Methionine is the signature residue of this site, recurring across a mostly helical patch on an SCP2 domain-containing protein from Pseudomonadota. The binder is a 70-residue helical minibinder. All structures and binding effects here are computed, and none is measured.

Target sequence: MHAGLKQLVALSGFGLAMLAGQVHAAPVMMSAEWAAQACEAWNKDATLTTGLAGKWIKNDHGHGFKVIQMYRTDCEGSPYVEMRIADKGGKAMCIYGGKLETAKLDSSVDYLMHATTERWKEMGAGEYGPMKAMMFGRLEFSGPKLEAMGVMGPFGSFLMLVGKVPSDTASCPK

Starting binder, the first running best: MDELSKEIERLFRELKEKVRENPDNDIARKISARVKQMSSGFSYFLKGDAEEDSKAEAKDALEELLERLD

Structure prediction before any mutation:
Amino acid sequence: MHAGLKQLVALSGFGLAMLAGQVHAAPVMMSAEWAAQACEAWNKDATLTTGLAGKWIKNDHGHGFKVIQMYRTDCEGSPYVEMRIADKGGKAMCIYGGKLETAKLDSSVDYLMHATTERWKEMGAGEYGPMKAMMFGRLEFSGPKLEAMGVMGPFGSFLMLVGKVPSDTASCPK
Amino acid sequence: MDELSKEIERLFRELKEKVRENPDNDIARKISARVKQMSSGFSYFLKGDAEEDSKAEAKDALEELLERLD
Repeated sequence: MHAGLKQLVALSGFGLAMLAGQVHAAPVMMSAEWAAQACEAWNKDATLTTGLAGKWIKNDHGHGFKVIQMYRTDCEGSPYVEMRIADKGGKAMCIYGGKLETAKLDSSVDYLMHATTERWKEMGAGEYGPMKAMMFGRLEFSGPKLEAMGVMGPFGSFLMLVGKVPSDTASCPK
Repeated sequence: MDELSKEIERLFRELKEKVRENPDNDIARKISARVKQMSSGFSYFLKGDAEEDSKAEAKDALEELLERLD
């Protein structure tokens, strides 16, 4: 029997360069890259994944997921972004975040949300929650209003999640 | 229904009344559609799993809107 393997495996090079040299600039707020990061952040938020697990996620008209599209109202001509939320293992899990994929929303189960950049920043910083945002017209959306008002706790967590995802707010998505 | 929820419901009724009584007020006109949109959802909010913080925020928002209409 050989006494052992003498081959040294260098873990340097690409791995270290990736860890040290891959500091990305923050994604543009509500760009496709931002939406992918928001989707990952959604799945780490227990208030969202468990708080929306009941009637909210099940109301999907059999599509297998619910769609949330978002844009910044002051970014004219910018594409919207899309998140898809599905019932996975009894939790409301984000299964997609990125560029717009759904051409026509089902307004009885899906959401199109918009606000100016300034209002998105305020909500993301937790300056006020969804009730004040809606009443003062700082957040506007199309979609099932009754459903949204039944889940205001998770709704508030979603607005704050927008602020937890690092973002460039000075540029508009392309 | 607890005392915070009863107060929120009363404040929302008061807001609806002030908006209706002040049809020429610019603020009342701007919030009238929002109040109507939210009216049917308020019972879901009050009966749902809304946390105490969400209810406190709703109370503060209603009080601020009522103050603007005084």

## Mutant 1: F45L

F45, on binder helix 2, rests against target M131, M149 and M152. The F45L variant, set against the running best, is a weaker predicted binder. Leucine only grazes target M131 and M149, which suggests that it lacks the ring's reach.

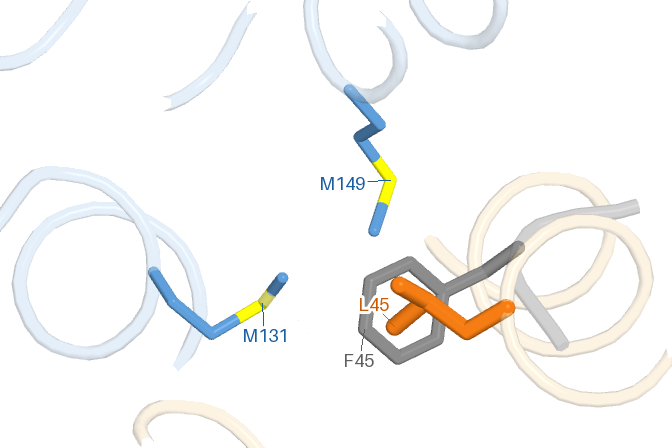
F45L near target M131 and M149, with the old binder laid onto the new pose, the old side chain gray, the new one orange and target residues blue. These views use one predicted model apiece and draw its polar contacts as dashes; only those that persist from model to model count as bonds in the text.

## Mutant 2: M38D

M38, also on binder helix 2, nestles among target M131, M134, M135 and M149. Introducing M38D decreases the predicted affinity. Aspartate merely brushes target K145, and a new salt bridge from binder R34 to target E140 does not compensate. Lost nonpolar packing is the likely cost.

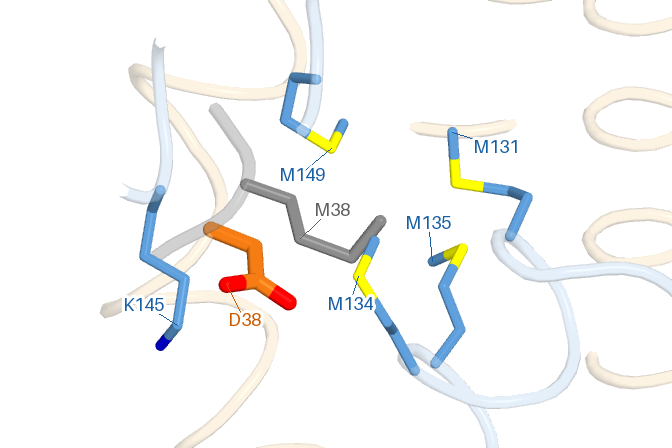
M38D with target M131, M134, M135, K145 and M149.

## Mutant 3: L65Y

L65, on binder helix 3, lies against target M135 and F136. With L65Y, the modelled affinity falls. Tyrosine keeps both partners and hydrogen-bonds to the M135 backbone, but binder E64 loses its salt bridge to target K132, and binder F45 leaves target M152. The larger ring may shift the surrounding interface.

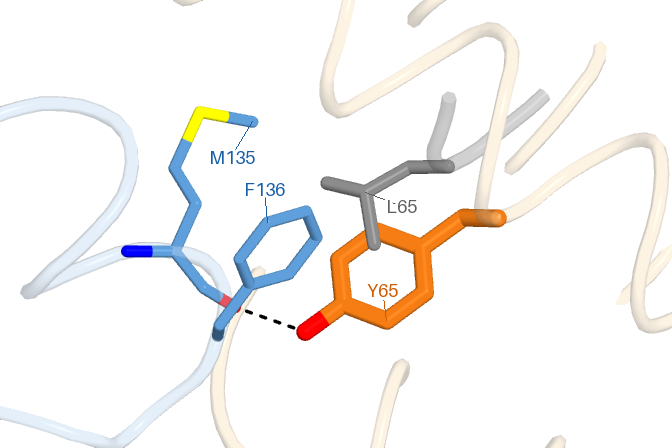
L65Y beside target M135 and F136.

## Mutant 4: A58Y

A58, on binder helix 3, touches target M131. The A58Y variant is predicted to bind far more weakly than the running best. No reliable bound arrangement emerges, so its contacts cannot be read. Tyrosine plausibly has no room where the methyl group fits.

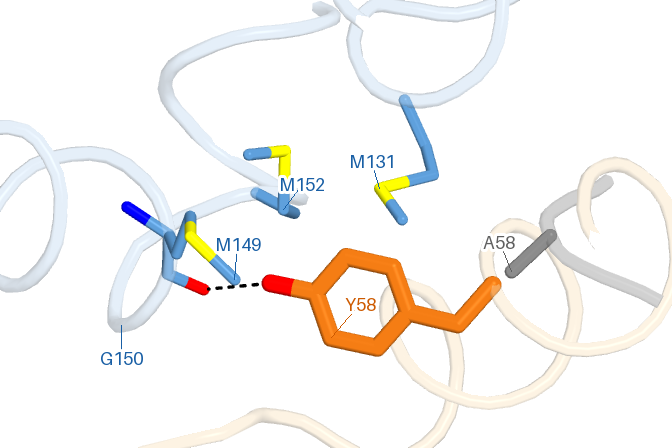
A58Y with target M131, M149, G150 and M152.

## Mutant 5: F12L

F12 reaches from binder helix 1 to target M135. Introducing F12L leaves the computed affinity about the same, and the change is not kept. Leucine makes no lasting contact with the target, so the ring's contact appears dispensable.

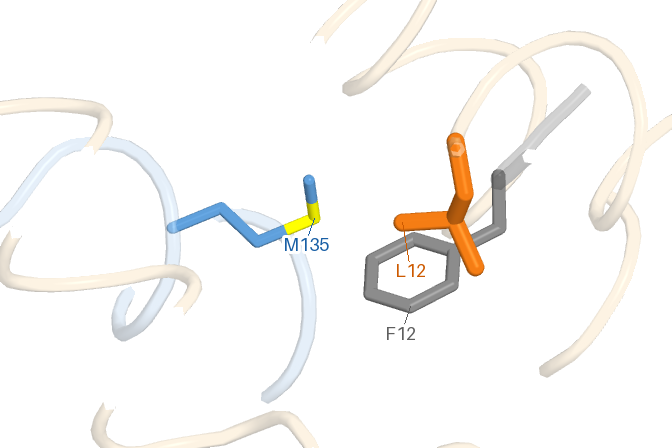
F12L and target M135.

## Mutant 6: M38G

This change removes the binder side chain that meets target M131, M134, M135 and M149. With M38G, the predicted affinity falls. Glycine has no stable target contact, although binder R34 gains bonds to target E140 and the M134 backbone. Since glycine is uncharged, missing packing could explain both this result and M38D.

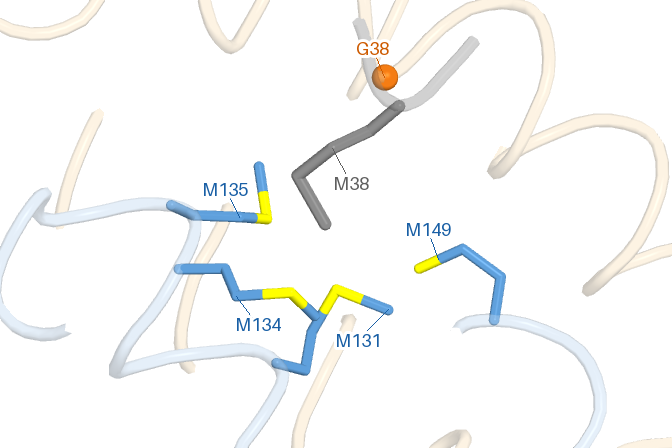
M38G with target M131, M134, M135 and M149.

## Mutant 7: A61D

A61, on binder helix 3, sits against target K132. Compared with the running best, the A61D variant is a weaker binder in the prediction. Aspartate touches the lysine without forming a salt bridge, while binder E57 loses its hydrogen bond to the target M131 backbone. A second carboxylate one turn from E57 may disturb its placement.

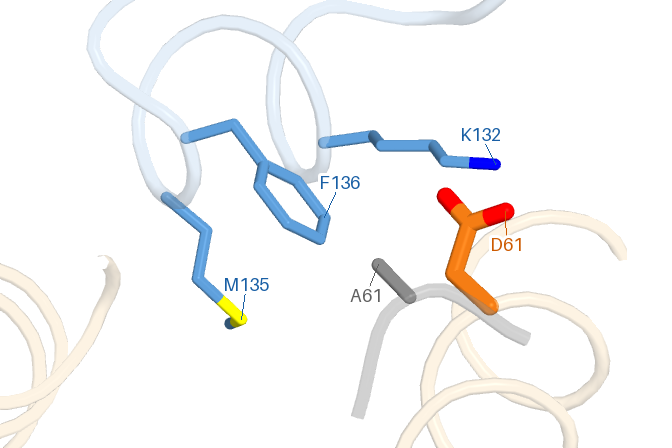
A61D near target K132, M135 and F136.

## Mutant 8: M38V

A shorter, branched side chain now replaces binder M38 among the target methionines. Introducing M38V leaves the expected affinity essentially unchanged, and M38 stays. Valine still reaches target M134, M135 and M149, though not M131. Taken with aspartate and glycine, this suggests that the position needs nonpolar contact more than methionine itself.

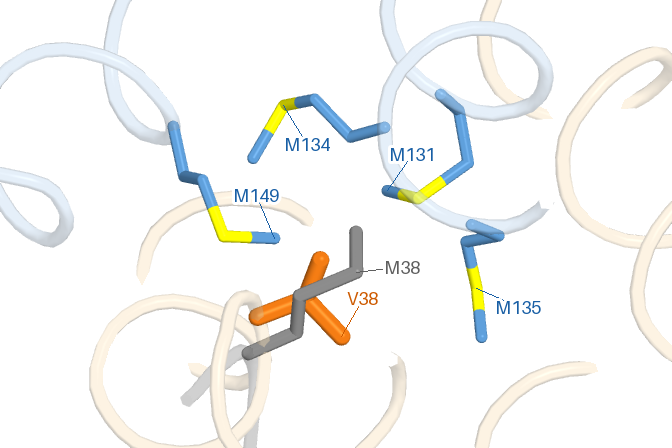
M38V with target M131, M134, M135 and M149.

## Mutant 9: E57D

E57, on binder helix 3, lies against target G129, M131 and K132 and hydrogen-bonds to their backbone. With E57D, the predicted affinity rises, and this mutant becomes the running best. Aspartate keeps those hydrogen bonds, while its packing narrows to target G129. A target helix begins here, where exposed backbone NH groups typically welcome a carboxylate. The shorter side chain may cap that helix with less flexibility to lose.

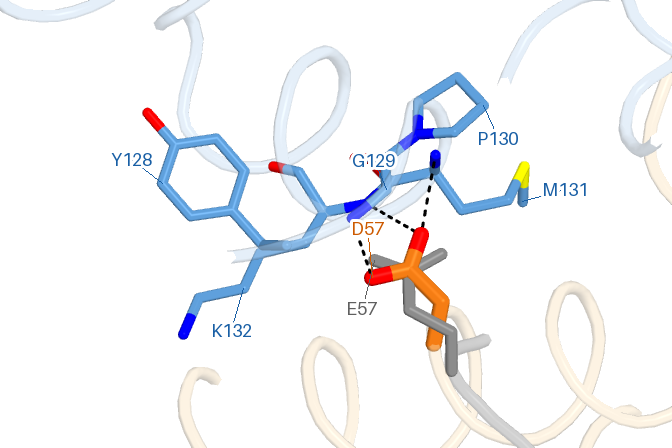
E57D beside target Y128, G129, P130, M131 and K132.

## Mutant 10: A61G

On the E57D background, this change removes the binder methyl group next to target K132. The A61G variant is predicted to bind about as well as the running best, and it is not carried forward. Glycine lightly touches target K132, M135 and F136. The methyl seems to contribute little in this setting.

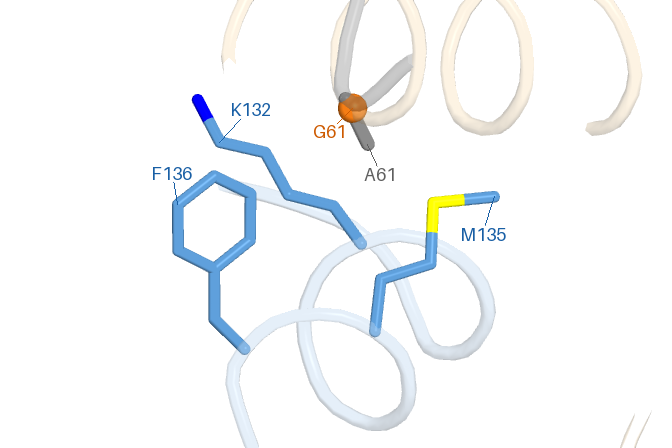
A61G with target K132, M135 and F136.

## Mutant 11: D57S

Binder D57 holds the backbone of target G129, M131 and K132. Introducing D57S sharply decreases the computed affinity. Serine keeps no consistent target contact, and binder R34 loses a hydrogen bond to the target M135 backbone. A short, neutral hydroxyl apparently cannot replace the cap that either acidic residue provides.

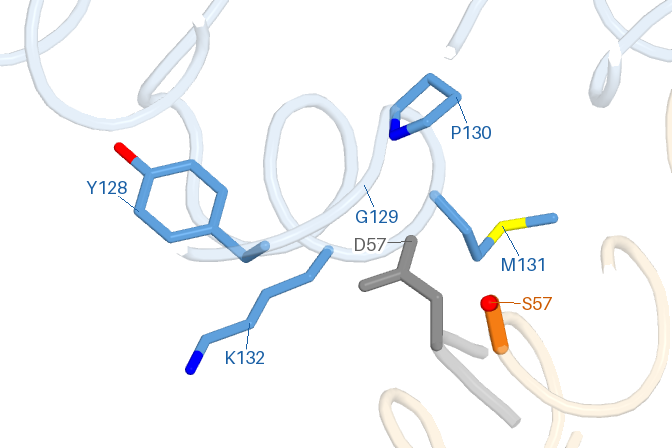
D57S beside the target stretch from Y128 to K132.

## Mutant 12: F45L

Binder F45 still meets target M131, M149 and M152 on the E57D background. With F45L, the modelled affinity falls steeply. Leucine only skims those methionines, and binder M38 loses contact with target M149. Losses on both backgrounds point to a need for the larger aromatic surface, a good partner for methionine's polarizable sulfur.

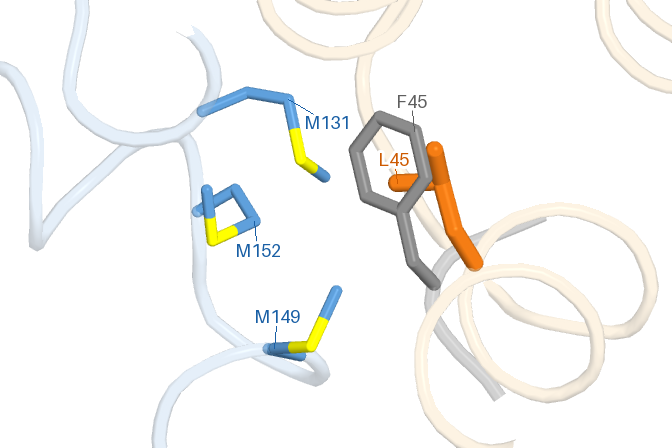
F45L with target M131, M149 and M152.

## Mutant 13: E51D

E51, in a binder loop, makes only glancing contact with target G153. The E51D variant is a stronger predicted binder than the running best and replaces it, giving E51D/E57D. Aspartate has no persistent target contact, and binder R34 no longer rests on target F136. The contacts do not explain this gain.

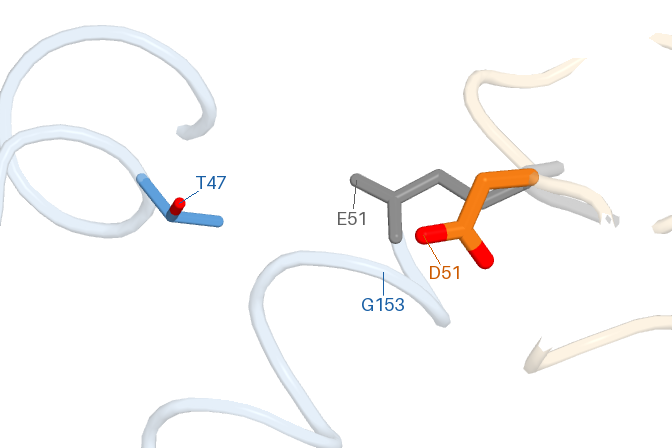
E51D with target T47 and G153.

## Mutant 14: L62Y

L62, on binder helix 3, leans on target M135. Introducing L62Y increases the predicted affinity, making E51D/E57D/L62Y the running best. Tyrosine lies against target M131 instead. Binder R34, Y44 and D57 gain packing with target M135, M149 and M131 respectively, while other contacts lapse, including binder F42 with target M131. An aromatic ring beside methionine may account for the gain, though the wider rearrangement could also contribute.

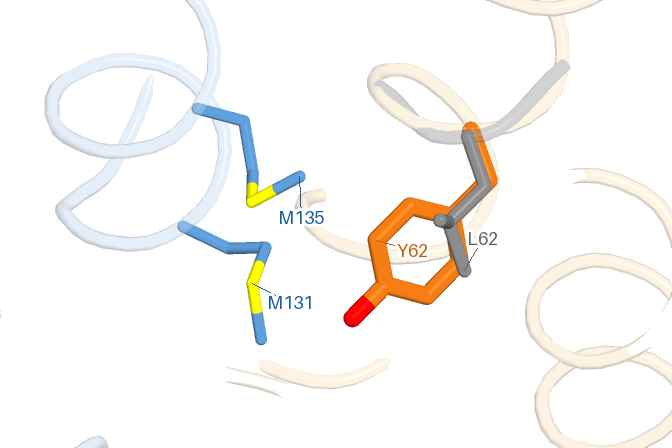
L62Y near target M131 and M135.

## Mutant 15: A61G

Binder A61 now touches target M131 as well as K132. With A61G, the expected affinity falls sharply. Glycine again only brushes target K132, M135 and F136, but this time binder D57 and Y62 both lose their packing against target M131. The methyl may support the arrangement around Y62, which would explain why the same change is neutral in mutant 10.

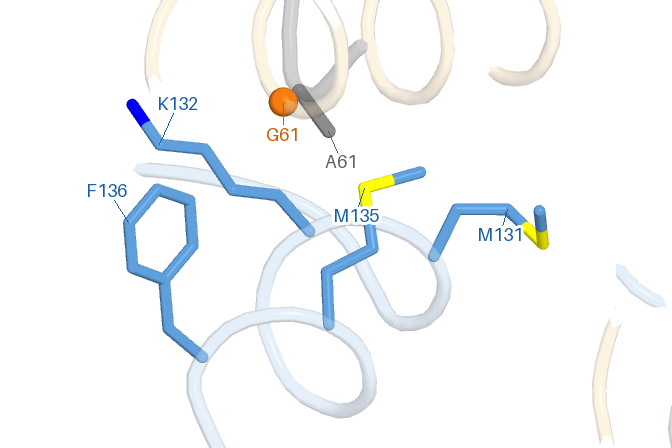
A61G with target M131, K132, M135 and F136.

## Mutant 16: D49G

D49, in a binder loop, forms backbone-to-backbone hydrogen bonds with target G150 and G153. The D49G variant, set against the running best, is a roughly equivalent binder in the prediction, and D49 stays. Glycine holds no regular contact with the target, so these loop bonds seem to add little overall.

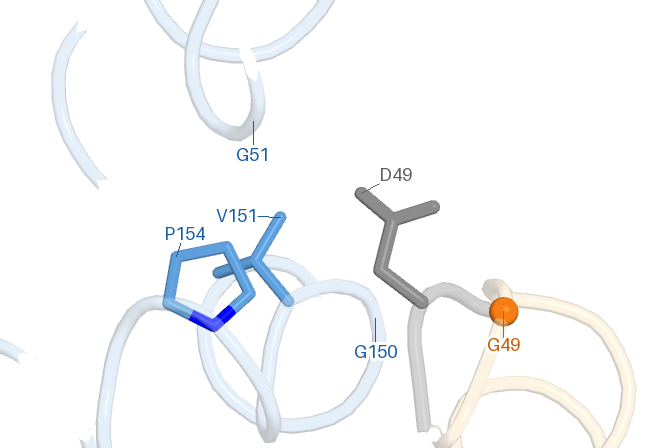
D49G with target G51, G150, V151 and P154.

## The final design

The overall best is mutant 14, carrying E51D/E57D/L62Y, and it is predicted to bind far more strongly than the starting binder. Its interface is modelled with confidence.

Final sequence: MDELSKEIERLFRELKEKVRENPDNDIARKISARVKQMSSGFSYFLKGDADEDSKADAKDAYEELLERLD

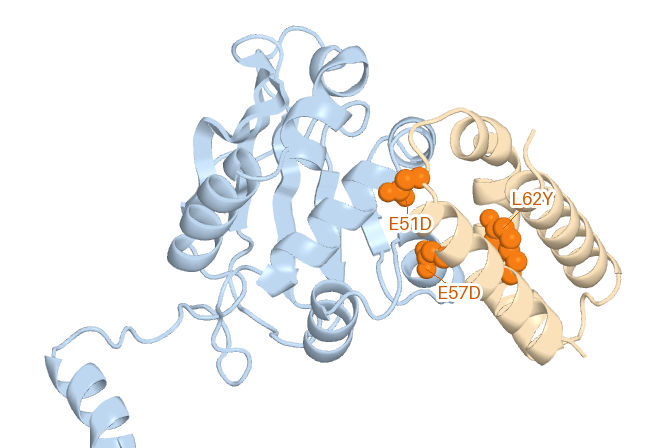
The whole final complex, with the target pale blue, the binder pale orange and the side chains changed by E51D/E57D/L62Y as orange spheres.

## What the target wants

The predictions favor a binder that covers the target's methionine patch with nonpolar side chains and offers a carboxylate to the backbone of target G129, M131 and K132. Binder position 57 supplies that carboxylate, with aspartate preferred to glutamate and serine strongly disfavored.

Against the methionines, they favor aromatic rings over leucine at binder positions 45 and 62, as F45 and Y62, and either methionine or valine at 38. Alanine suits binder positions 58 and 61, close to target M131. Leucine suits binder position 65, against target M135 and F136. In the binder loop, aspartate is preferred at 51 for no evident reason, while F12L and D49G are tolerated.

The binder changes to avoid are tyrosine at 58 or 65, aspartate at 38 or 61, glycine at 38 and leucine at 45. Glycine at 61 joins them once D51 and Y62 are present, so a change predicted to be harmless needs checking again when the design around it changes.